Side-chain swaps in a nanobody modelled against a DUF2190 domain-containing protein

A surface that mixes exposed hydrophobic side chains with charges of both signs sets a binder a double problem: it must cover the greasy groups while finding partners for the charged ones it takes away from water. The site considered here, on a DUF2190 domain-containing protein from Pseudomonadota, is such a surface, and the binder is a nanobody (VHH).

Target sequence, possibly one domain of the protein: MRNHGLVKTFFAAAAFEGYRIVKFGADDDTVALATAPADKSLGVVDMLGASAAGVSCDIVLTGIAEVEYGGPVTRNDDLTADAQGRAVVAASGNRIIGKAMATGVLGDIGSVLLDRGVAA

Starting nanobody: QVQLQESGGGLVQAGGSLRLSCAASAAVSSLAAMGWYRQAPGKERAAAAAAYSDGYTRAADSVKGRFTISRDNAKNTVYLQMNSLKPEDTAVYYCAALGRSPPRRLYWGQGTQVTVSS

Structure prediction before any mutation:
Amino acid sequence: MRNHGLVKTFFAAAAFEGYRIVKFGADDDTVALATAPADKSLGVVDMLGASAAGVSCDIVLTGIAEVEYGGPVTRNDDLTADAQGRAVVAASGNRIIGKAMATGVLGDIGSVLLDRGVAA
Amino acid sequence: QVQLQESGGGLVQAGGSLRLSCAASAAVSSLAAMGWYRQAPGKERAAAAAAYSDGYTRAADSVKGRFTISRDNAKNTVYLQMNSLKPEDTAVYYCAALGRSPPRRLYWGQGTQVTVSS
Repeated sequence: MRNHGLVKTFFAAAAFEGYRIVKFGADDDTVALATAPADKSLGVVDMLGASAAGVSCDIVLTGIAEVEYGGPVTRNDDLTADAQGRAVVAASGNRIIGKAMATGVLGDIGSVLLDRGVAA
Repeated sequence: QVQLQESGGGLVQAGGSLRLSCAASAAVSSLAAMGWYRQAPGKERAAAAAAYSDGYTRAADSVKGRFTISRDNAKNTVYLQMNSLKPEDTAVYYCAALGRSPPRRLYWGQGTQVTVSS
């Protein structure tokens, strides 16, 4: 399911696959892969990802984005980033990228309602 | 399950154009996204262009302005119009689609060869 609100073009700090969670890089217009639940996740890169550092990439910032799951996810779970920028169920205290809109398993391209916060 | 069939590849001189087609077994409007990927000799497969169910389209920087992805829902077909072709565009071009229903994975076509001679 996809219903993007705001999508903005950024420049990639490194290569990464599509449908991954990103955070700010070193500059206001640069993003890097989010790799940990503590990362202040910004959004999710579209299907194209980034093929190299310095290329442009589109980041979904609001609405419902497609995101690769890094493990089992149940609808309504709070989601955070794993080491590969995939969405996994957040533990208490983790940063949240949003709420799961679809149940799925490792490797599925799932769905997240972007709603940044901290898991209770 | 979605089945994808590419066509339209071939040999073309630099500066020329080709139009690739990808026929889908499911209605194109029922797919969350469709895209074109390419794999040049000795390189990893890379995304070239994407079309989303909301009508948004995008092309990678390396082909922006030269490649245009489009959809024909009546024919269940997605196209890649490739203009101003360069030798570095030589690759196998794959159609990919993301379904809306489980399993939510990318489905791939078998690929079509594009060769651009200098």

All structures and binding outcomes here come from computer modelling, not from measurement. Numbering is sequential along each chain and follows no antibody scheme. Each step applies one or more swaps to the working design, the best design up to that point, and is judged against it.

Step 1. A59R replaces a CDR2 alanine of the binder that only grazes target Leu48. The binder bearing A59R is predicted to engage the target far less tightly than the working design does, and Ala59 stays. The variant cannot be placed on the target with confidence, so any reason is an inference: a long, charged side chain may fit poorly beside the leucine.

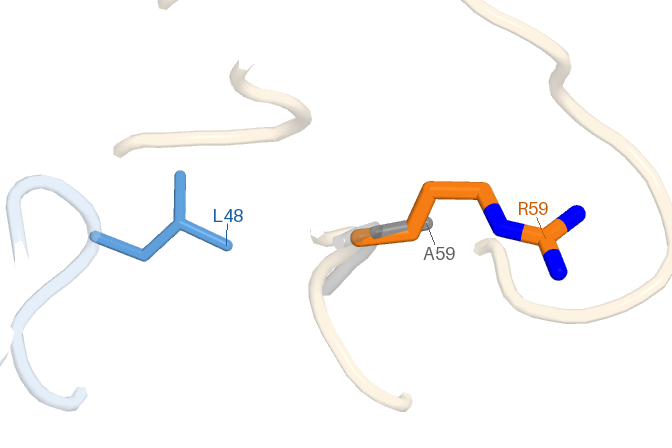
A59R beside target Leu48, with the old side chain in gray, the new one in orange and the target in blue. In every panel, a dashed line is a polar contact in that particular model; the discussion ignores those that don't recur across predictions.

Step 2. R105H changes a CDR3 arginine that forms a salt bridge with target Asp108, lies against Gly107 and Asp108, and hydrogen-bonds to the backbone of Leu106. In the R105H variant, the binder's computed hold on the target is much weaker, so the swap is dropped. No reliable binding geometry emerges. Histidine is shorter and mostly neutral, and probably supplies neither the reach nor the charge these contacts need.

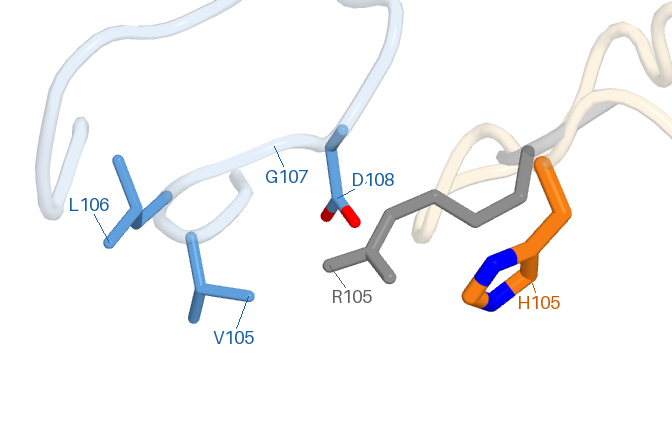
R105H, laid onto the working design's pose, with target Val105, Leu106, Gly107 and Asp108.

Step 3. G35L, Y52F and D54N are made together. Binder Gly35, in CDR1, just brushes target Met47. In CDR2, Tyr52 rests against target Arg2, Asp46 and Met47 and hydrogen-bonds to Asp46 and the Met47 backbone, while binder Asp54 forms a salt bridge with Arg2. This binder is expected to bind far more weakly than the working design and is set aside. Its placement is uncertain. The lost hydroxyl, the lost charge and the added bulk could each contribute, and the step cannot separate them.

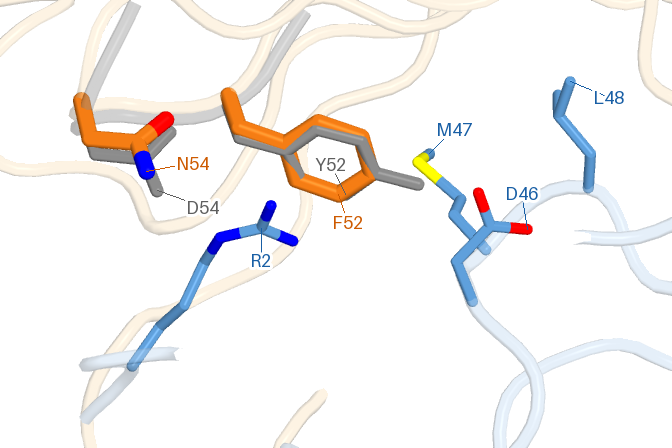
Y52F and D54N, laid onto the working design's pose, with target Arg2, Asp46, Met47 and Leu48.

Step 4. R104F alters a CDR3 arginine whose hydrogen bonding to the backbone of target Ile109 includes a link between the main chains. With R104F applied, predicted binding is greatly reduced, and Arg104 is retained. No dependable complex is available to explain the loss. Phenylalanine could in principle keep a main-chain bond, so the arginine side chain seems to matter, perhaps through its own polar contact or the shape it gives the loop.

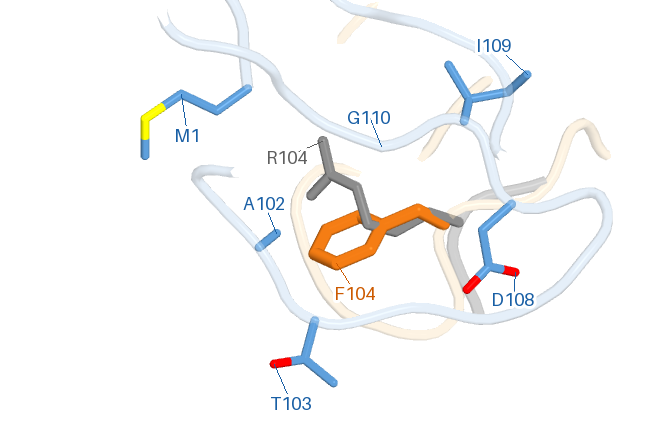
R104F with nearby target residues, including Ala102, Thr103, Asp108 and Ile109.

Step 5. L98F exchanges a CDR3 leucine that sits against target Glu66 and Ile109. The variant is predicted to be strongly affinity-lowering and is not kept. The model settles on no clear arrangement for it. A larger, wholly nonpolar ring may be hard to accommodate next to the glutamate.

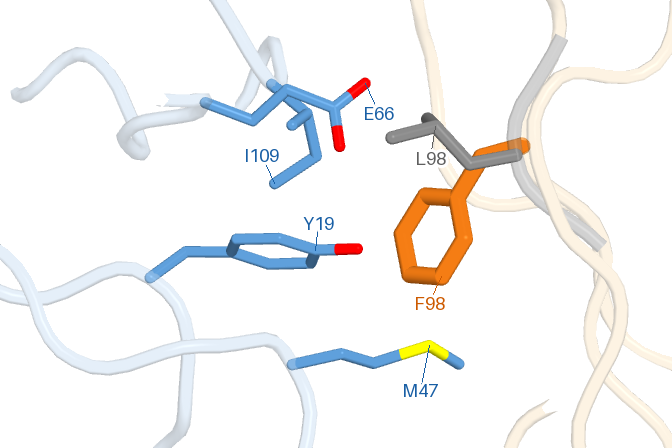
L98F with target Tyr19, Met47, Glu66 and Ile109.

Step 6. R58Y replaces a CDR2 arginine that forms salt bridges with target Asp46 and Asp58 and lies along Leu48, Cys57 and Asp58. The prediction for R58Y is a much worse binder, and Arg58 remains. New contacts cannot be assigned reliably, but a neutral tyrosine presumably leaves the neighbouring carboxylates without their shared positive partner.

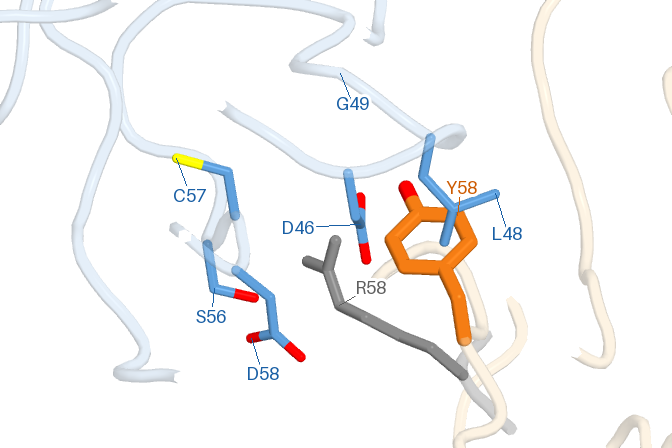
R58Y, laid onto the working design's pose, with target Asp46, Leu48, Cys57 and Asp58.

Step 7. Y52A changes the CDR2 tyrosine that contacts target Arg2 and hydrogen-bonds to Asp46 and the Met47 backbone. The binder bearing Y52A is modelled as engaging the target less tightly than the working design does, and it is discarded. Its position on the target is unresolved. A methyl group probably cannot make up for the ring's packing surface or the hydroxyl's hydrogen bonding.

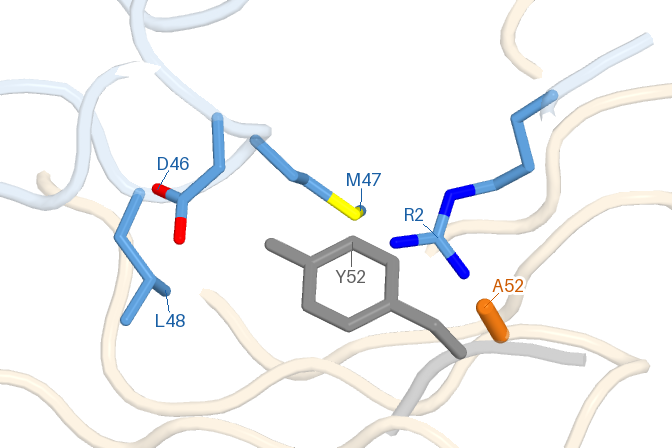
Y52A with target Arg2, Asp46, Met47 and Leu48.

Step 8. L98H changes the CDR3 leucine lying against target Glu66 and Ile109. In the L98H variant, the predicted hold on the target is much stronger, and this becomes the working design. His98 keeps the Ile109 contact, no longer leans on Glu66, and both touches and hydrogen-bonds to target Tyr19. Elsewhere, binder Arg104 gains contact with target Asp108, while binder Ala50 loses target Leu48 and binder Tyr52 loses target Asp46. Given the result with phenylalanine, the likely advantage is a compact ring that can hydrogen-bond as well as pack.

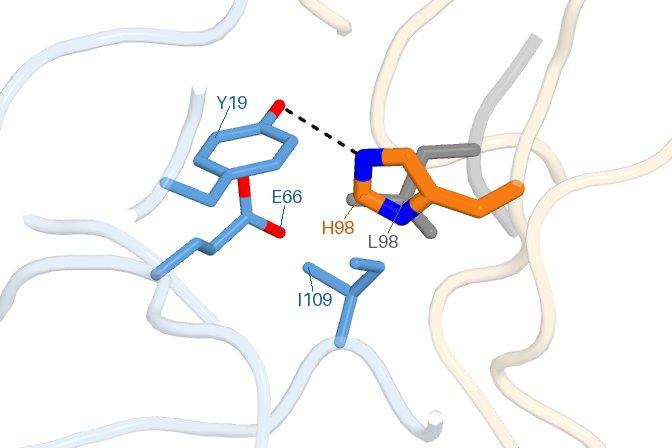
L98H with target Tyr19, Glu66 and Ile109.

Step 9. R58I replaces the CDR2 arginine that pairs with target Asp46 and Asp58 and touches Leu48. This binder is computed to bind more weakly than the working design, so Arg58 stays. Ile58 rests against Asp46 and Leu48 but makes no salt bridge. Binder Tyr52 trades its hydrogen bond to the target Met47 backbone for one to Tyr19, and binder Leu106 reaches target Ile109. Hydrogen bonds from binder Tyr56 to target Asp58 and from binder Asp61 to the target Ser56 backbone disappear. Together with R58Y, this suggests that packing cannot substitute for positive charge here.

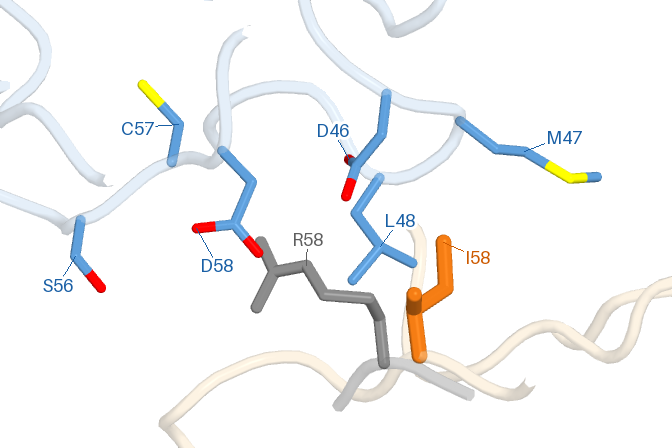
R58I with nearby target residues, including Asp46, Leu48, Ser56 and Asp58.

Step 10. G99L changes a CDR3 glycine that has no lasting contact with the target. With G99L applied, binding is expected to be roughly maintained, and the working design is unchanged. Leu99 makes no persistent contact either, which may explain the tolerance. Binder Arg105 regains the hydrogen bond to the target Leu106 backbone and the salt bridge to Asp108 seen in the starting design, without evident benefit.

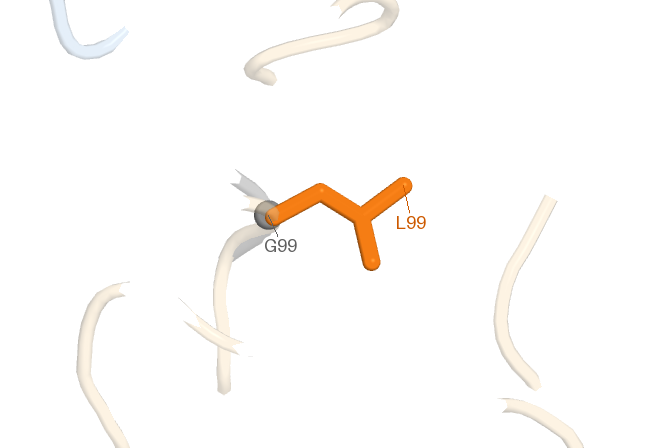
G99L, with no target residue close enough to be drawn.

Step 11. Y52D, Y56E and H98R are combined. Binder Tyr52 touches target Arg2 and Met47 and bonds to the Met47 backbone, binder Tyr56 hydrogen-bonds to target Asp58, and binder His98 engages target Tyr19 and Ile109. The combination is computed to be strongly affinity-lowering and is dropped. No trustworthy structure results. Exchanging these rings for charged groups may disrupt packing in both CDR2 and CDR3, but no single swap can be blamed.

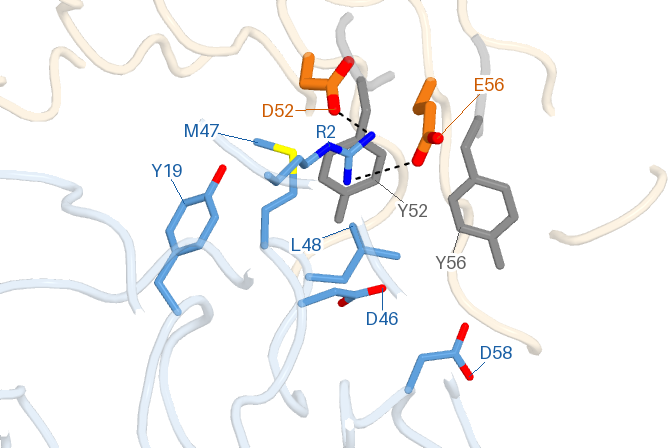
Y52D and Y56E with nearby target residues, including Arg2, Asp46, Met47 and Asp58.

Step 12. Y52H replaces the CDR2 tyrosine that lies against target Arg2 and Met47 and bonds to the Met47 backbone. The model rates Y52H a worse binder, and Tyr52 is kept. His52 still touches Arg2 and hydrogen-bonds to it and to target Glu66, and binder Tyr56 also meets Arg2, but the contacts from position 52 to Met47 are gone. The new bonds apparently do not compensate for tyrosine's longer reach.

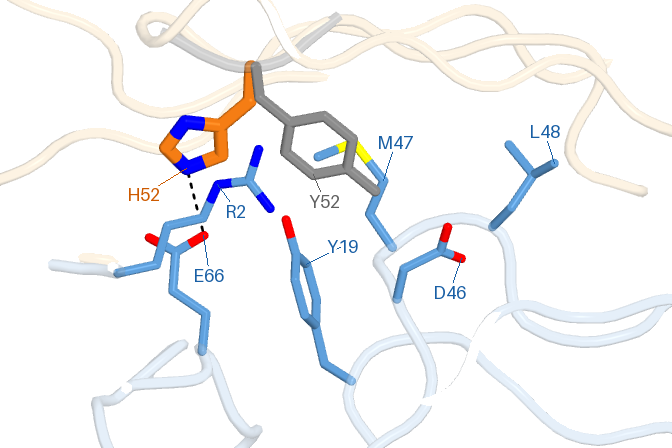
Y52H with nearby target residues, including Arg2, Tyr19, Met47 and Glu66.

Step 13. Y56F, R58Y and L106A are introduced at once. Binder Tyr56 hydrogen-bonds to target Asp58, binder Arg58 pairs with target Asp46 and Asp58, and binder Leu106, in CDR3, scarcely reaches target Met47. The binder bearing these swaps is predicted to engage the target far less tightly than the working design does and is not carried forward. Its contacts cannot be read with confidence. R58Y alone gives a large loss in step 6 and may be enough here, leaving the effects of the other swaps unknown.

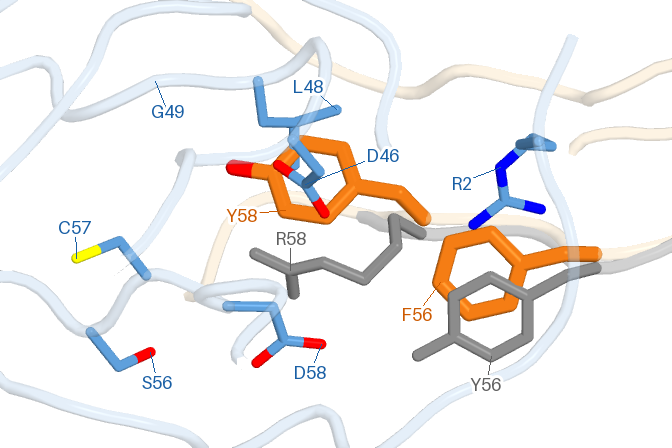
R58Y and Y56F, laid onto the working design's pose, with target Arg2, Asp46, Leu48 and Asp58.

Step 14. A32D, A50V and G99L are made together. Binder Ala32, in CDR1, grazes target Glu66, binder Ala50, in CDR2, sits on target Met47, and binder Gly99 has no stable partner. In this variant, the modelled hold on the target is stronger, and all three swaps enter the working design. Val50 covers target Leu48 as well as Met47. Asp32 lies near the like-charged Glu66, normally an unfavorable arrangement, and Leu99 finds no stable partner. Added hydrophobic contact from valine is a plausible cause, although this step does not isolate it.

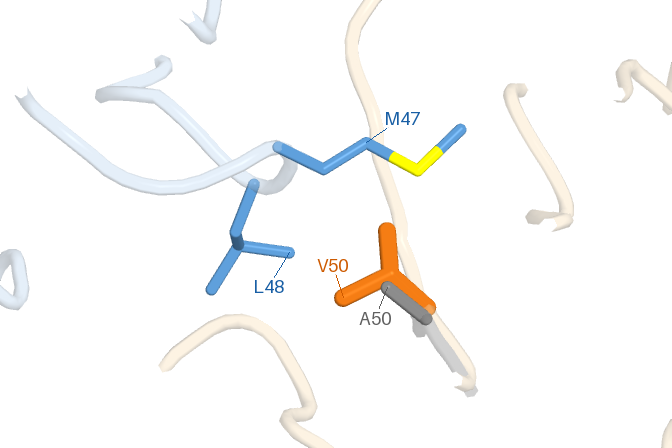
A50V with target Met47 and Leu48.

Step 15. Y52R changes the CDR2 tyrosine, which now rests against target Arg2 and Tyr19 while still bonding to the Met47 backbone. This binder is expected to bind far more weakly than the working design, and the swap is rejected. No well-defined complex is obtained. Repulsion from Arg2 may add to the cost of losing tyrosine, already seen with alanine and histidine.

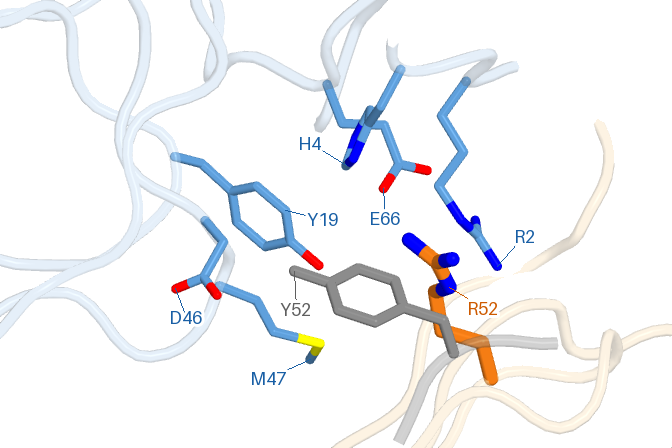
Y52R with nearby target residues, including Arg2, Tyr19, Asp46 and Met47.

Step 16. M34Y replaces a CDR1 methionine in marginal contact with target Met47. With M34Y applied, computed binding is enhanced, and the swap joins the working design. Tyr34 has equally marginal contact with Met47, so the contacts do not explain the gain.

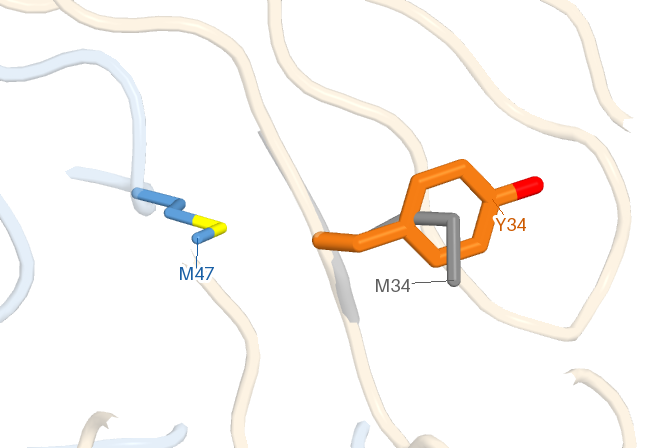
M34Y with target Met47.

Step 17. V50A returns the CDR2 valine covering target Met47 and Leu48 to alanine. The variant is predicted to be affinity-lowering, so Val50 stays. Ala50 reaches Met47 but not Leu48. This reversal isolates position 50 and supports the inference that valine's extra methyl groups contribute to the gain in step 14.

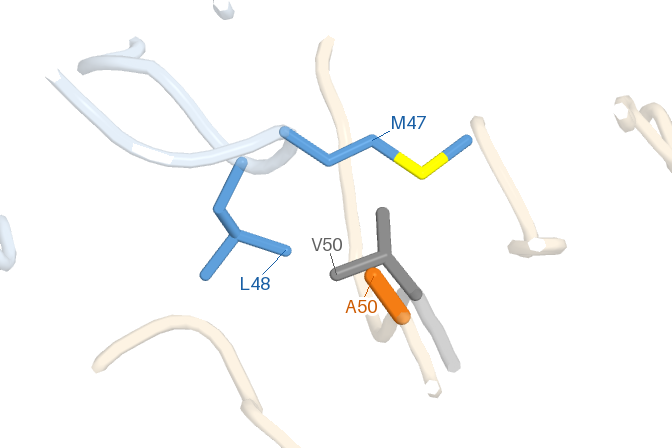
V50A with target Met47 and Leu48.

Step 18. Y56E exchanges a CDR2 tyrosine that leans on target Arg2 and hydrogen-bonds to Asp58. The prediction for Y56E is essentially no change in binding, and the working design keeps Tyr56. Glu56 forms a salt bridge with Arg2, and binder Tyr52 regains packing against target Met47. These contacts seem to offset the ones given up.

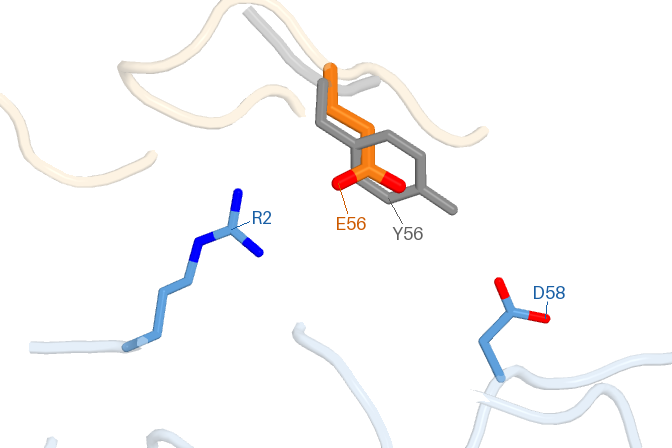
Y56E with target Arg2 and Asp58.

The best design overall is the one reached in step 16, carrying A32D, M34Y, A50V, L98H and G99L. It is predicted to bind far better than the starting nanobody, and its interface is modelled with confidence.

Final sequence: QVQLQESGGGLVQAGGSLRLSCAASAAVSSLDAYGWYRQAPGKERAAAAVAYSDGYTRAADSVKGRFTISRDNAKNTVYLQMNSLKPEDTAVYYCAAHLRSPPRRLYWGQGTQVTVSS

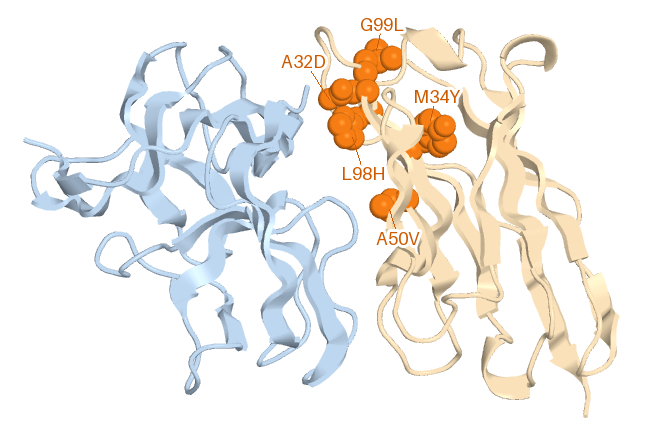
The whole final complex, with the target in pale blue, the binder in pale orange and the side chains that differ from the start as orange spheres.

For this target, the predictions favor hydrophobic cover over Met47 and Leu48, surrounded by matched polar partners. Binder Ala33, Tyr37, Ala47 and Val50 provide the cover, with valine preferred to alanine at position 50. Around it, the favored binder residues are arginine at 58 for target Asp46 and Asp58, tyrosine at 52 for target Arg2 and the Met47 backbone, and histidine at 98 for target Tyr19 and Ile109. Arginines are also preferred at 104 and 105, where they meet the target backbone and, for Arg105, the charge of Asp108. Binder Asp54 and Asp61 contact target Arg2 and Ser56, respectively, though neither is varied alone. Tyrosine is favored at binder position 34 for no visible reason, while position 56 accepts tyrosine or glutamate and position 99 accepts glycine or leucine.

The predictions argue against neutral side chains at binder position 58, shorter or positively charged replacements for Tyr52, phenylalanine at 98 or 104, histidine at 105 and arginine at 59.